Designing a minibinder against LolB

The target is the outer-membrane lipoprotein LolB from Xanthomonas euvesicatoria pv. vesicatoria.

Target sequence: CVSVPRGQGSGAAVADHVSDSARQAEAARQAWLQAHPNWSFQGRVAISKDRNGGSGRIDWQQDGPRYRVQLSAPVTRQSWVLTGDTTSGAGRLEGLDGGPRSGPDAEQVLLEATGWTIPVNQMPDWVRALRIADAGAARVDLDAAGRPRTAQQDGWTIEFLAWTPAGADQPELPQRIEARNGEAKVRLLVDQWTVSP

Starting binder sequence: SEELEREDDELFFARGEILMQKNYLKRTFERLSARSKSPRTKRLLLIFYIIRDRELEERLEEVEARLRAVRRRMAQ

Structure prediction before any mutation:
Amino acid sequence: CVSVPRGQGSGAAVADHVSDSARQAEAARQAWLQAHPNWSFQGRVAISKDRNGGSGRIDWQQDGPRYRVQLSAPVTRQSWVLTGDTTSGAGRLEGLDGGPRSGPDAEQVLLEATGWTIPVNQMPDWVRALRIADAGAARVDLDAAGRPRTAQQDGWTIEFLAWTPAGADQPELPQRIEARNGEAKVRLLVDQWTVSP
Amino acid sequence: SEELEREDDELFFARGEILMQKNYLKRTFERLSARSKSPRTKRLLLIFYIIRDRELEERLEEVEARLRAVRRRMAQ
């Protein structure tokens, strides 16, 4: 065959076979990241559901189960901050007209205020490609390096389309992610990861 | 190709920006209209909303057409 493999243009394709060494490397990545629960990233996010949606700059800070997410839309000059706790699922949203909002379900608070469907309680794991296990209701296809390529979890289909290279202070982390659930879509492009010691 | 993927990303983000602008425009119109006591002012606000929303809808249609074109090339 003289053409590019069917439907795949990079080494990030789903693999038919994953070596033991690749599986061990991925297990090490998982263990390392789980041992480093304080991190942040900055990037761009685009969200849509039907004819609702938005895009902008995203800044995510995670301190254990607690997070602070800022989204900025320069075109409309809107900015908001969602703070929450993945253990309880609760959240508080500030920065939009009408004042602060809080509730026991951060996803619902955000949806009611913005119309955006963002899986904020799963995002800490999904943006790092963590705990996506091939068990029960979850399904994961791996690339040749043993990393998740496509996963189905909690009604979402998640694709890990590009990765940052490993650095001195952190392993490989997702750089380009797309998640879909019915008509809901989220696309994330990460510019920079920071993982605290 | 990597170039087509990059173009798809930029169009997808542009679509999101337009959708957000349409939602922001609608919410602003609703808030201002609800605060007005004047039927004339309410009518003027509605006219401005309709004009601005139509401009955004035209841009949205253009972006969506370009997305379909890019997607067709990526499928080839």
């Amino acid at each position: 065959c003289v053409s590019v493999p069917r439907g795949q243009g990079s080494g990030a394709a789903v693999a038919d076979h994953v070596s033991d060494s690749a599986r061990q490397a991925e297990a090490a990545r998982q263990a390392w990241l789980q041992a480093h629960p304080n991190w942040s990233f900055q990037g761009r996010v685009a969200i849509s559901k039907d004819r609702n949606g938005g895009s902008g700059r995203i800044d995510w800070q995670q301190d254990g189960p607690r997070y602070r997410v800022q989204l900025s839309a320069p075109v409309t000059r809107q900015s908001w901050v969602l703070t929450g706790d993945t253990t309880s699922g609760a959240g508080r949203l500030e920065g939009l007209d009408g004042g602060p909002r809080s509730g026991p379900d951060a996803e619902q608070v955000l949806l009611e205020a913005t119309g955006w469907t963002i899986p904020v309680n799963q995002m800490p794991d999904w943006v790092r490609a963590l705990r996506i296990a091939d068990a029960g209701a979850a399904r994961v296809d791996l690339d040749a390096a043993g990393r998740p390529r496509t996963a189905q979890q909690d009604g979402w289909t998640i694709e890990f389309l590009a990765w940052t290279p490993a650095g001195a202070d952190q392993p490989e982390l997702p750089q380009r992610i797309e998640a879909r659930n019915g008509e809901a879509k989220v696309r994330l492009l990460v510019d920079q990861w920071t993982v605290s010691p | 190709s990597e170039e087509l993927e990059r173009e798809d990303d930029e169009l997808f983000f542009a679509r999101g920006e337009i959708l957000m602008q349409k939602n922001y425009l609608k919410r602003t119109f609703e808030r201002l209209s609800a605060r007005s006591k004047s039927p004339r002012t309410k009518r003027l606000l509605l006219i401005f909303y309709i004009i601005r929303d139509r401009e955004l809808e035209e841009r949205l249609e253009e972006v969506e057409a370009r997305l379909r074109a890019v997607r067709r090339r990526m499928a080839q």

Every structure here is a computed model, and every binding outcome is a prediction drawn from such models rather than a measurement.

1. Problem: What comes of mutating Y to F at position 24, in the starting binder's first helix? Solution: Predicted affinity is about the same. Y24 lies against the target's T76 and Q78, while F, lacking the hydroxyl, keeps only the Q78 contact. The hydroxyl seems dispensable, and the starting design remains the current lead.

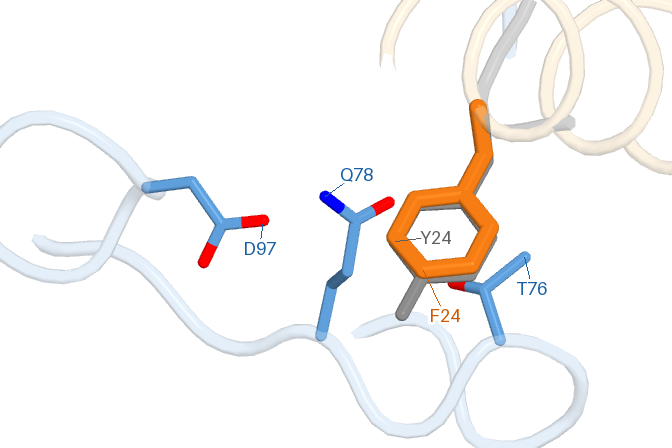
Y to F at binder position 24 near target T76, Q78 and D97, with the old side chain gray, the new one orange and target residues blue. In every panel, a dashed line is a polar contact in that particular model; the text counts only contacts that most of the models share.

2. Problem: How does the binder fare with L to Q at position 60, in its second helix? Solution: The mutation is probably inferior by the score and is dropped. Both side chains only graze the target's R51, so their contacts do not explain the result.

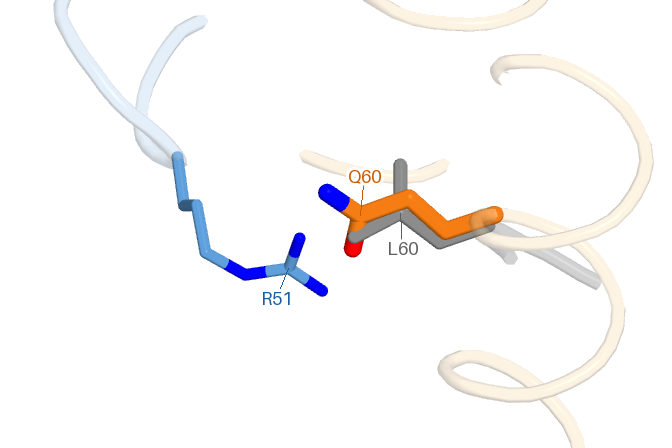
L to Q at binder position 60, with target R51.

3. Problem: What is the effect of E to D at position 17, in the first helix? Solution: Little change in affinity is expected. The shorter acid keeps the backbone hydrogen bond to the target's strand residue S55 and the contact with its loop residue V75. Further hydrogen bonding to S55 brings no evident benefit, and E17 stays.

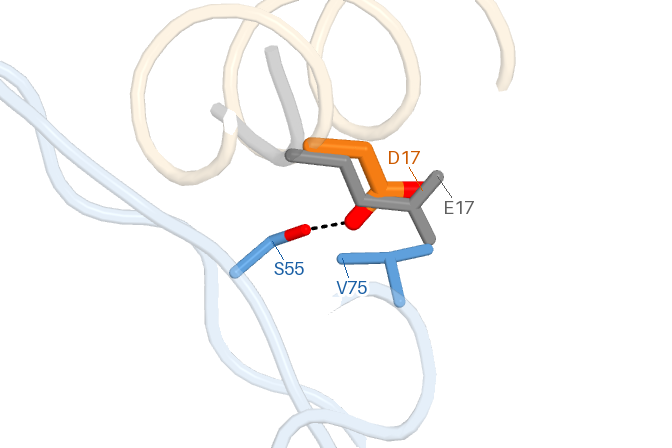
E to D at binder position 17, with target S55 and V75.

4. Problem: What follows from M to R at position 20, in the first helix? Solution: This is predicted to weaken binding, so M20 stays. M nestles against the target's G54, S55, A73 and W116. Of these, R keeps only A73, though it adds a hydrogen bond to target T76. A long, charged side chain may fit poorly in this uncharged patch.

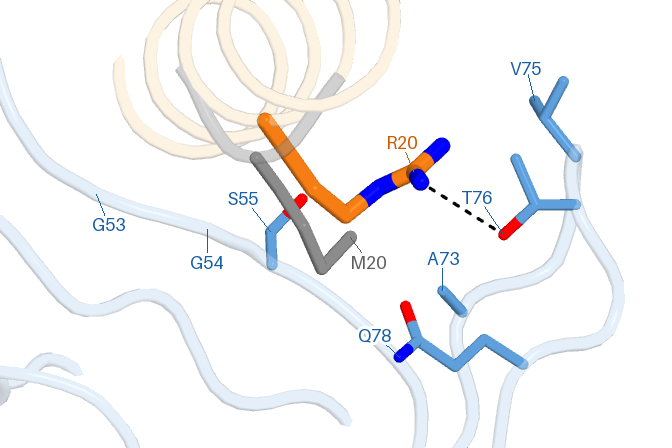
M to R at binder position 20, with target G54, S55, A73 and T76.

5. Problem: How does F to Y at position 12, in the first helix, compare with the current lead? Solution: The two are about level by the score, and F12 stays. Either ring rests against the target's strand residues A46, K185 and R187. The new hydroxyl forms a hydrogen bond to target S48, without apparent advantage.

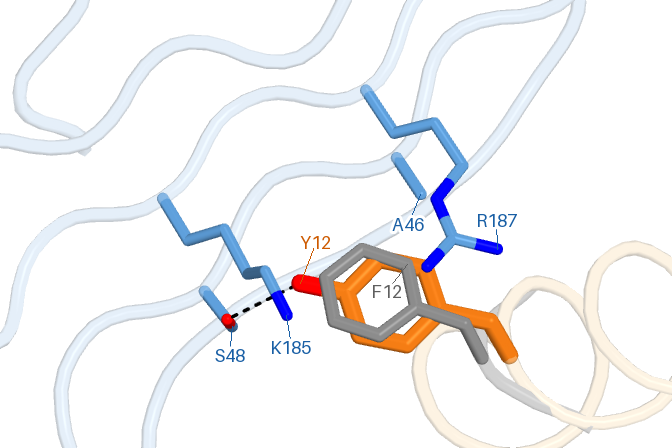
F to Y at binder position 12, with target A46, S48, K185 and R187.

6. Problem: What does F to M at neighboring position 13 do? Solution: It is predicted to be harmless, but is not adopted. Like F, M covers the target's R44, V45, A46 and L189 and makes a backbone hydrogen bond to S55. A flexible nonpolar chain can apparently stand in for the ring on these strands.

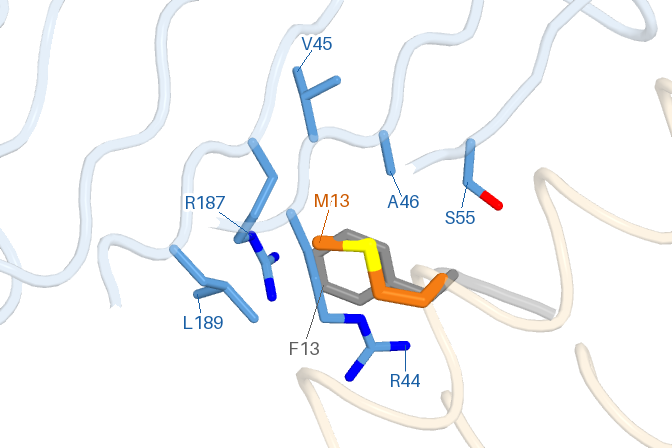
F to M at binder position 13, with target R44, V45, A46, S55 and L189.

7. Problem: What happens with D to E at position 9, in the first helix? Solution: Predicted affinity holds about steady, and the current lead is unchanged. D9 forms salt bridges with the target's R176 and R187 and touches L189. The longer E retains the R176 and L189 contacts but loses the R187 bridge in this model.

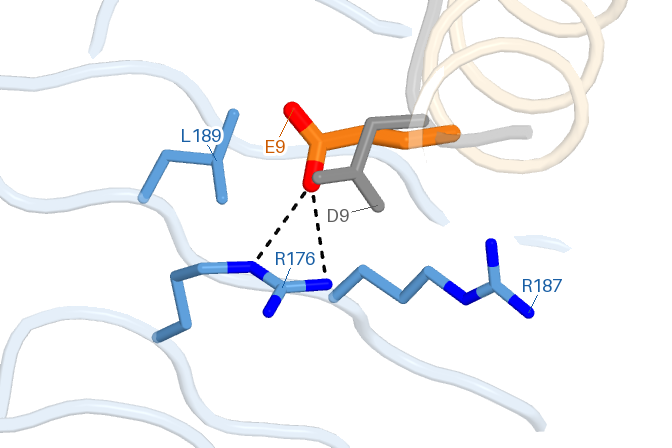
D to E at binder position 9, with target R176, R187 and L189.

8. Problem: How does the design respond to E to Q at position 17? Solution: The mutation is predicted to be neutral and is set aside. The amide adds hydrogen bonding to the target's S55 while giving up contact with V75. With E, D and Q all faring alike, a negative charge seems unnecessary here.

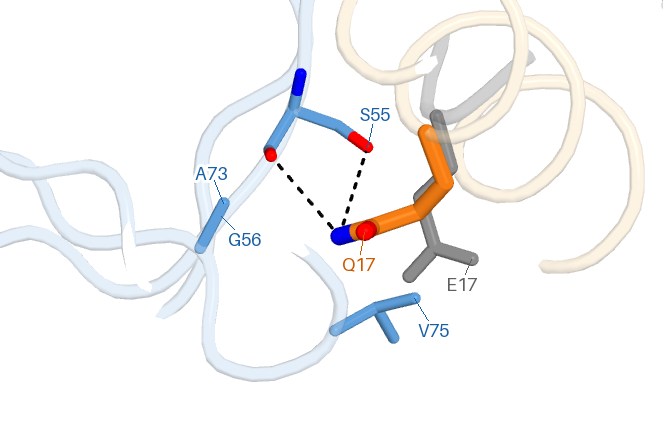
E to Q at binder position 17, with target S55, G56, A73 and V75.

9. Problem: What results from D to Y at position 8, in the first helix? Solution: Predicted affinity rises, and this design becomes the current lead. D8 forms a salt bridge with the target's R187, whereas Y8 lies against that arginine and hydrogen-bonds to target K185. Meanwhile the binder's E5 picks up a salt bridge to R187, and its E2 pairs with target R176. The gain may come from adding an aromatic surface while other acids balance the target's positive charge.

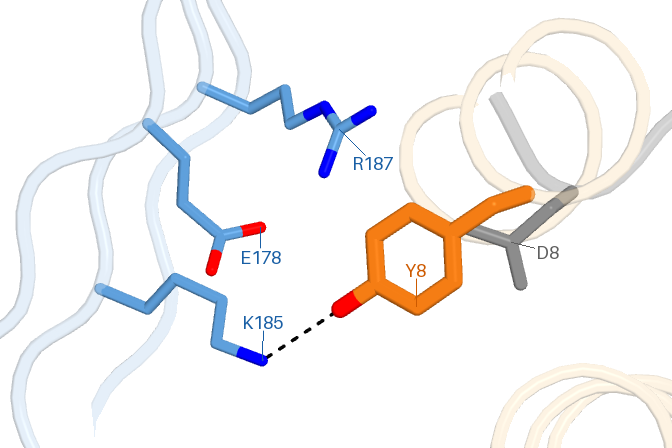
D to Y at binder position 8, with target E178, K185 and R187.

10. Problem: What is the outcome of R to H at position 15, in the first helix? Solution: No real shift in affinity is predicted, and R15 stays. In the current lead, R15 hydrogen-bonds to the target's S48 and the backbone of D50, while the shorter H merely brushes S48. Those bonds appear to contribute little.

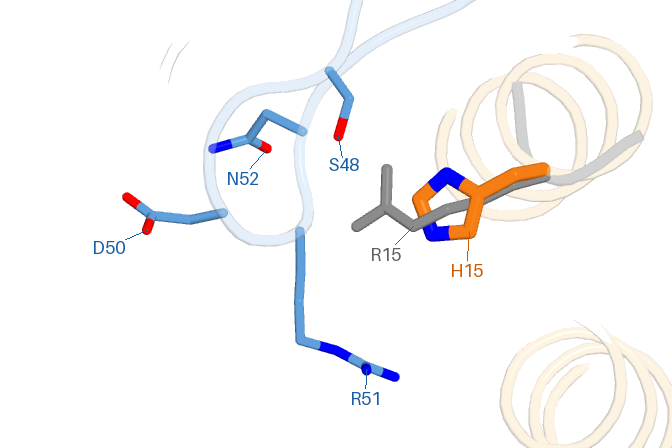
R to H at binder position 15, with target S48, D50, R51 and N52.

11. Problem: How does Q to E at position 21, in the first helix, turn out? Solution: It roughly ties with the current lead by the score and is not kept. Amide and acid both touch the target's V75, a contact that presumably depends more on their similar shape than on charge.

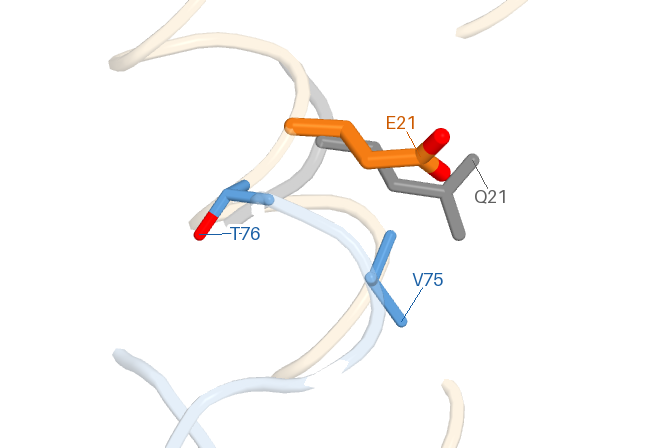
Q to E at binder position 21, with target V75 and T76.

12. Problem: What comes of F to V at position 12? Solution: The mutation is predicted to be harmless, though F12 is retained. In the current lead, the ring contacts the target's A46, S48, K185 and R187, whereas the small V only skims A46 and R187. The lost packing would suggest a penalty, so these contacts do not account for the tie.

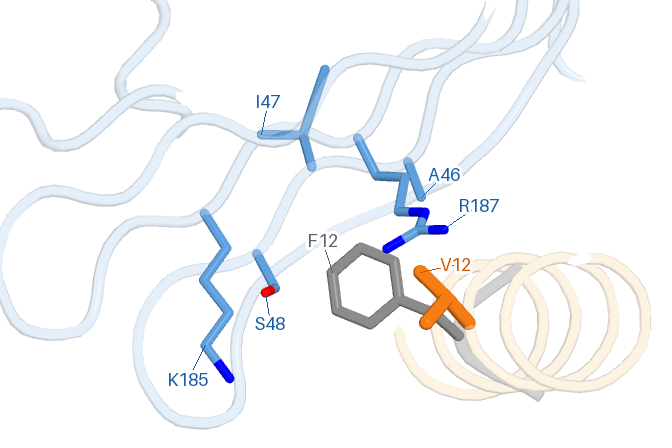
F to V at binder position 12, with target A46, S48, K185 and R187.

13. Problem: What does D to W at position 9 do? Solution: It is expected to reduce affinity and is dropped. The large ring spreads over the target's L161, R176, R187, L188 and L189, but the salt bridges from position 9 to both arginines disappear. Binder Y8 also loses its hydrogen bond to target K185. Complementary charge seems to matter more here than broad contact.

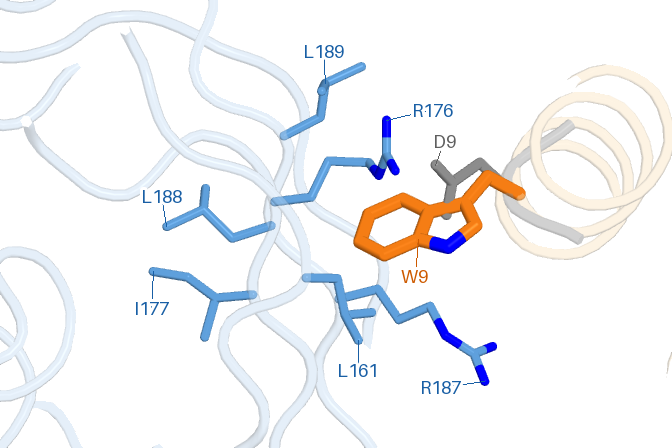
D to W at binder position 9, with target L161, R176, R187, L188 and L189.

14. Problem: How does the binder fare with F to D at position 13? Solution: Predicted affinity falls sharply, and F13 stays. D gains salt bridges to the target's R44 and R187 and keeps the backbone bond to S55, but loses the ring's packing against R44, V45, A46 and L189. Since M is tolerated, a likely cause is the cost of drawing a charged group out of water onto a partly nonpolar surface. The binder's D9 also ends up near the like-charged target E178.

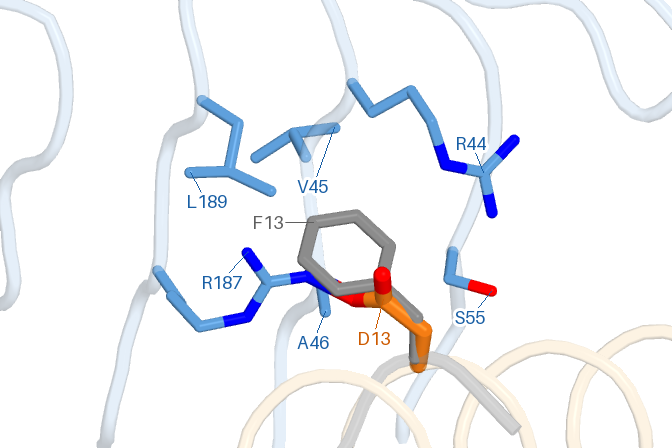
F to D at binder position 13, with target R44, V45, A46, S55, R187 and L189.

15. Problem: What is the effect of M to G at position 20? Solution: The mutation is predicted to be harmful and is discarded. G makes a backbone-to-backbone hydrogen bond with the target's G53, but has no side chain to replace the contacts of M with G54, S55 and A73. Leaving this patch uncovered probably hurts, and glycine may also destabilize the helix.

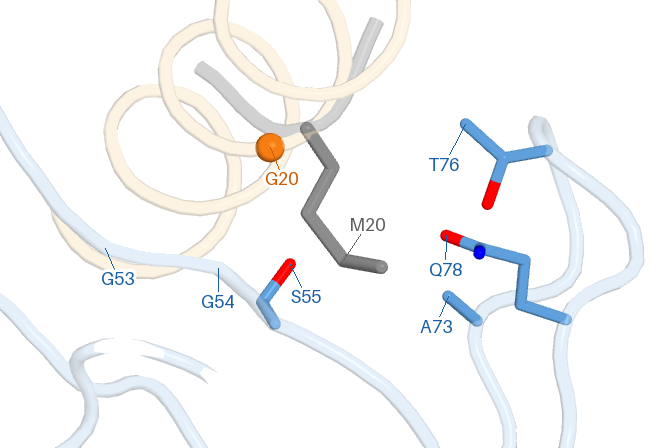
M to G at binder position 20, with target G53, G54, S55 and A73.

16. Problem: What happens with D to E at position 9, now that the binder carries Y8? Solution: It is slightly superior by the score and joins Y8 in the current lead. Like D, E bridges to the target's R176 and R187 and touches L189, and binder G16 gains a backbone hydrogen bond with target S55. The R187 bridge survives here, unlike in trial 7, which may explain why the same mutation fares differently.

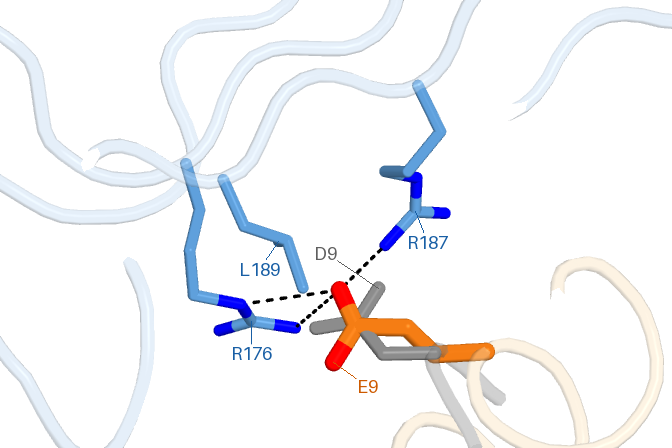
D to E at binder position 9, with target R176, R187 and L189.

17. Problem: How does Y to F at position 24 turn out alongside the binder's Y8 and E9? Solution: Predicted affinity hardly moves, and Y24 stays. Both rings lean on the target's T76 and Q78 in this trial, again suggesting that the hydroxyl adds little.

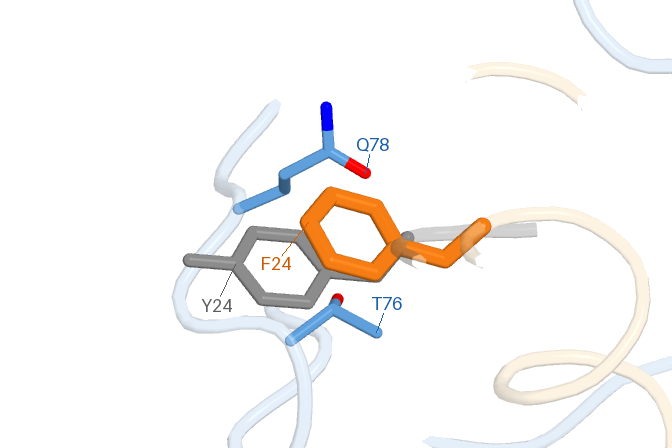
Y to F at binder position 24, with target T76 and Q78.

18. Problem: What follows from F to I at position 13? Solution: Binding is expected to stay about as strong, and F13 is kept. I preserves the backbone hydrogen bond to the target's S55 but loses close contact with R44, V45, A46, R187 and L189. This suggests that the penalty for D at this position owes more to its charge than to lost packing.

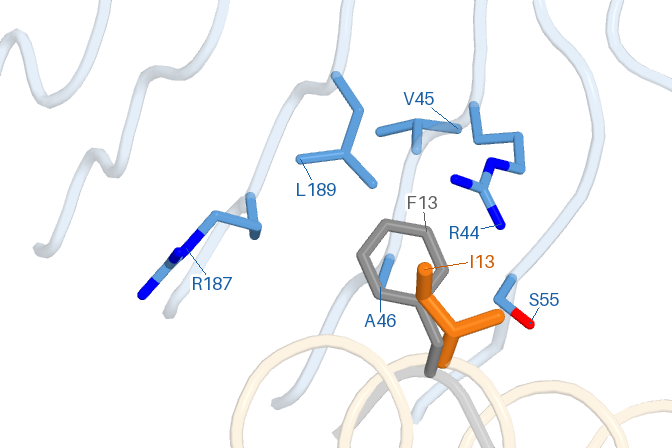
F to I at binder position 13, with target R44, V45, A46, S55, R187 and L189.

19. Problem: What results from M to H at position 20? Solution: It is predicted to strengthen binding and is carried forward. In the current lead, M touches the target's G54, W80 and W116. H sits against A73, T76, W80 and W116, hydrogen-bonds to T76, Q78 and W116, and makes a backbone bond with G53. Its compact, often neutral ring plausibly fills the patch while satisfying polar groups, a combination that neither R nor G offers.

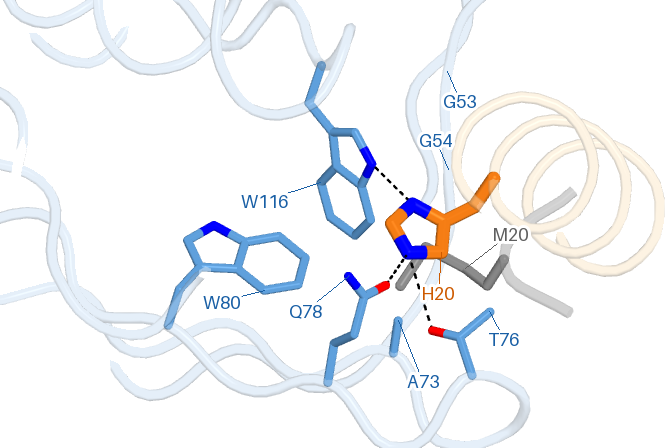
M to H at binder position 20, with target G53, A73, T76, Q78, W80 and W116.

The best design overall combines D to Y at position 8, D to E at position 9 and M to H at position 20. It is far superior to the start by the score, and its interface is modeled with confidence.

Final binder sequence: SEELEREYEELFFARGEILHQKNYLKRTFERLSARSKSPRTKRLLLIFYIIRDRELEERLEEVEARLRAVRRRMAQ

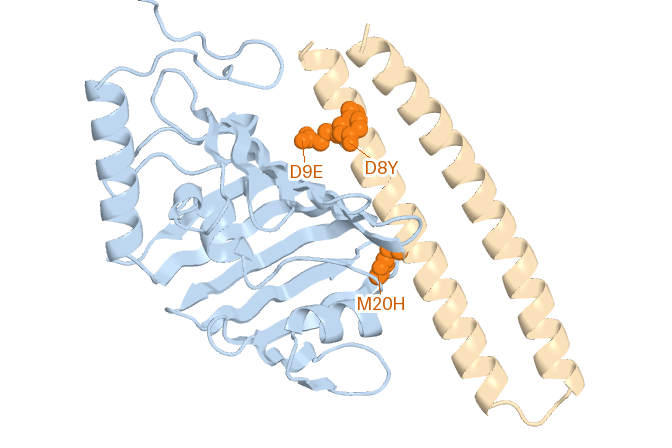
The whole final complex, with the target pale blue, the binder pale orange and the side chains that differ from the start as orange spheres.

The predictions favor a binder whose first helix carries most of the interface. Facing the target's basic R176, K185 and R187, they favor Y over D at binder position 8 and an acid at position 9, with E slightly ahead once Y8 is present. Position 13 suits a nonpolar side chain, whether F, M or I. At position 20 they favor H, which combines packing and hydrogen bonding around the target's T76, Q78, W80 and W116.

Binder positions 12, 15, 17, 21 and 24 touch the target but tolerate the mutations tried, and extra hydrogen bonds alone do not reliably raise predicted affinity. The predictions argue most strongly against D at position 13, also against W at position 9 and R or G at position 20, and tentatively against Q at position 60.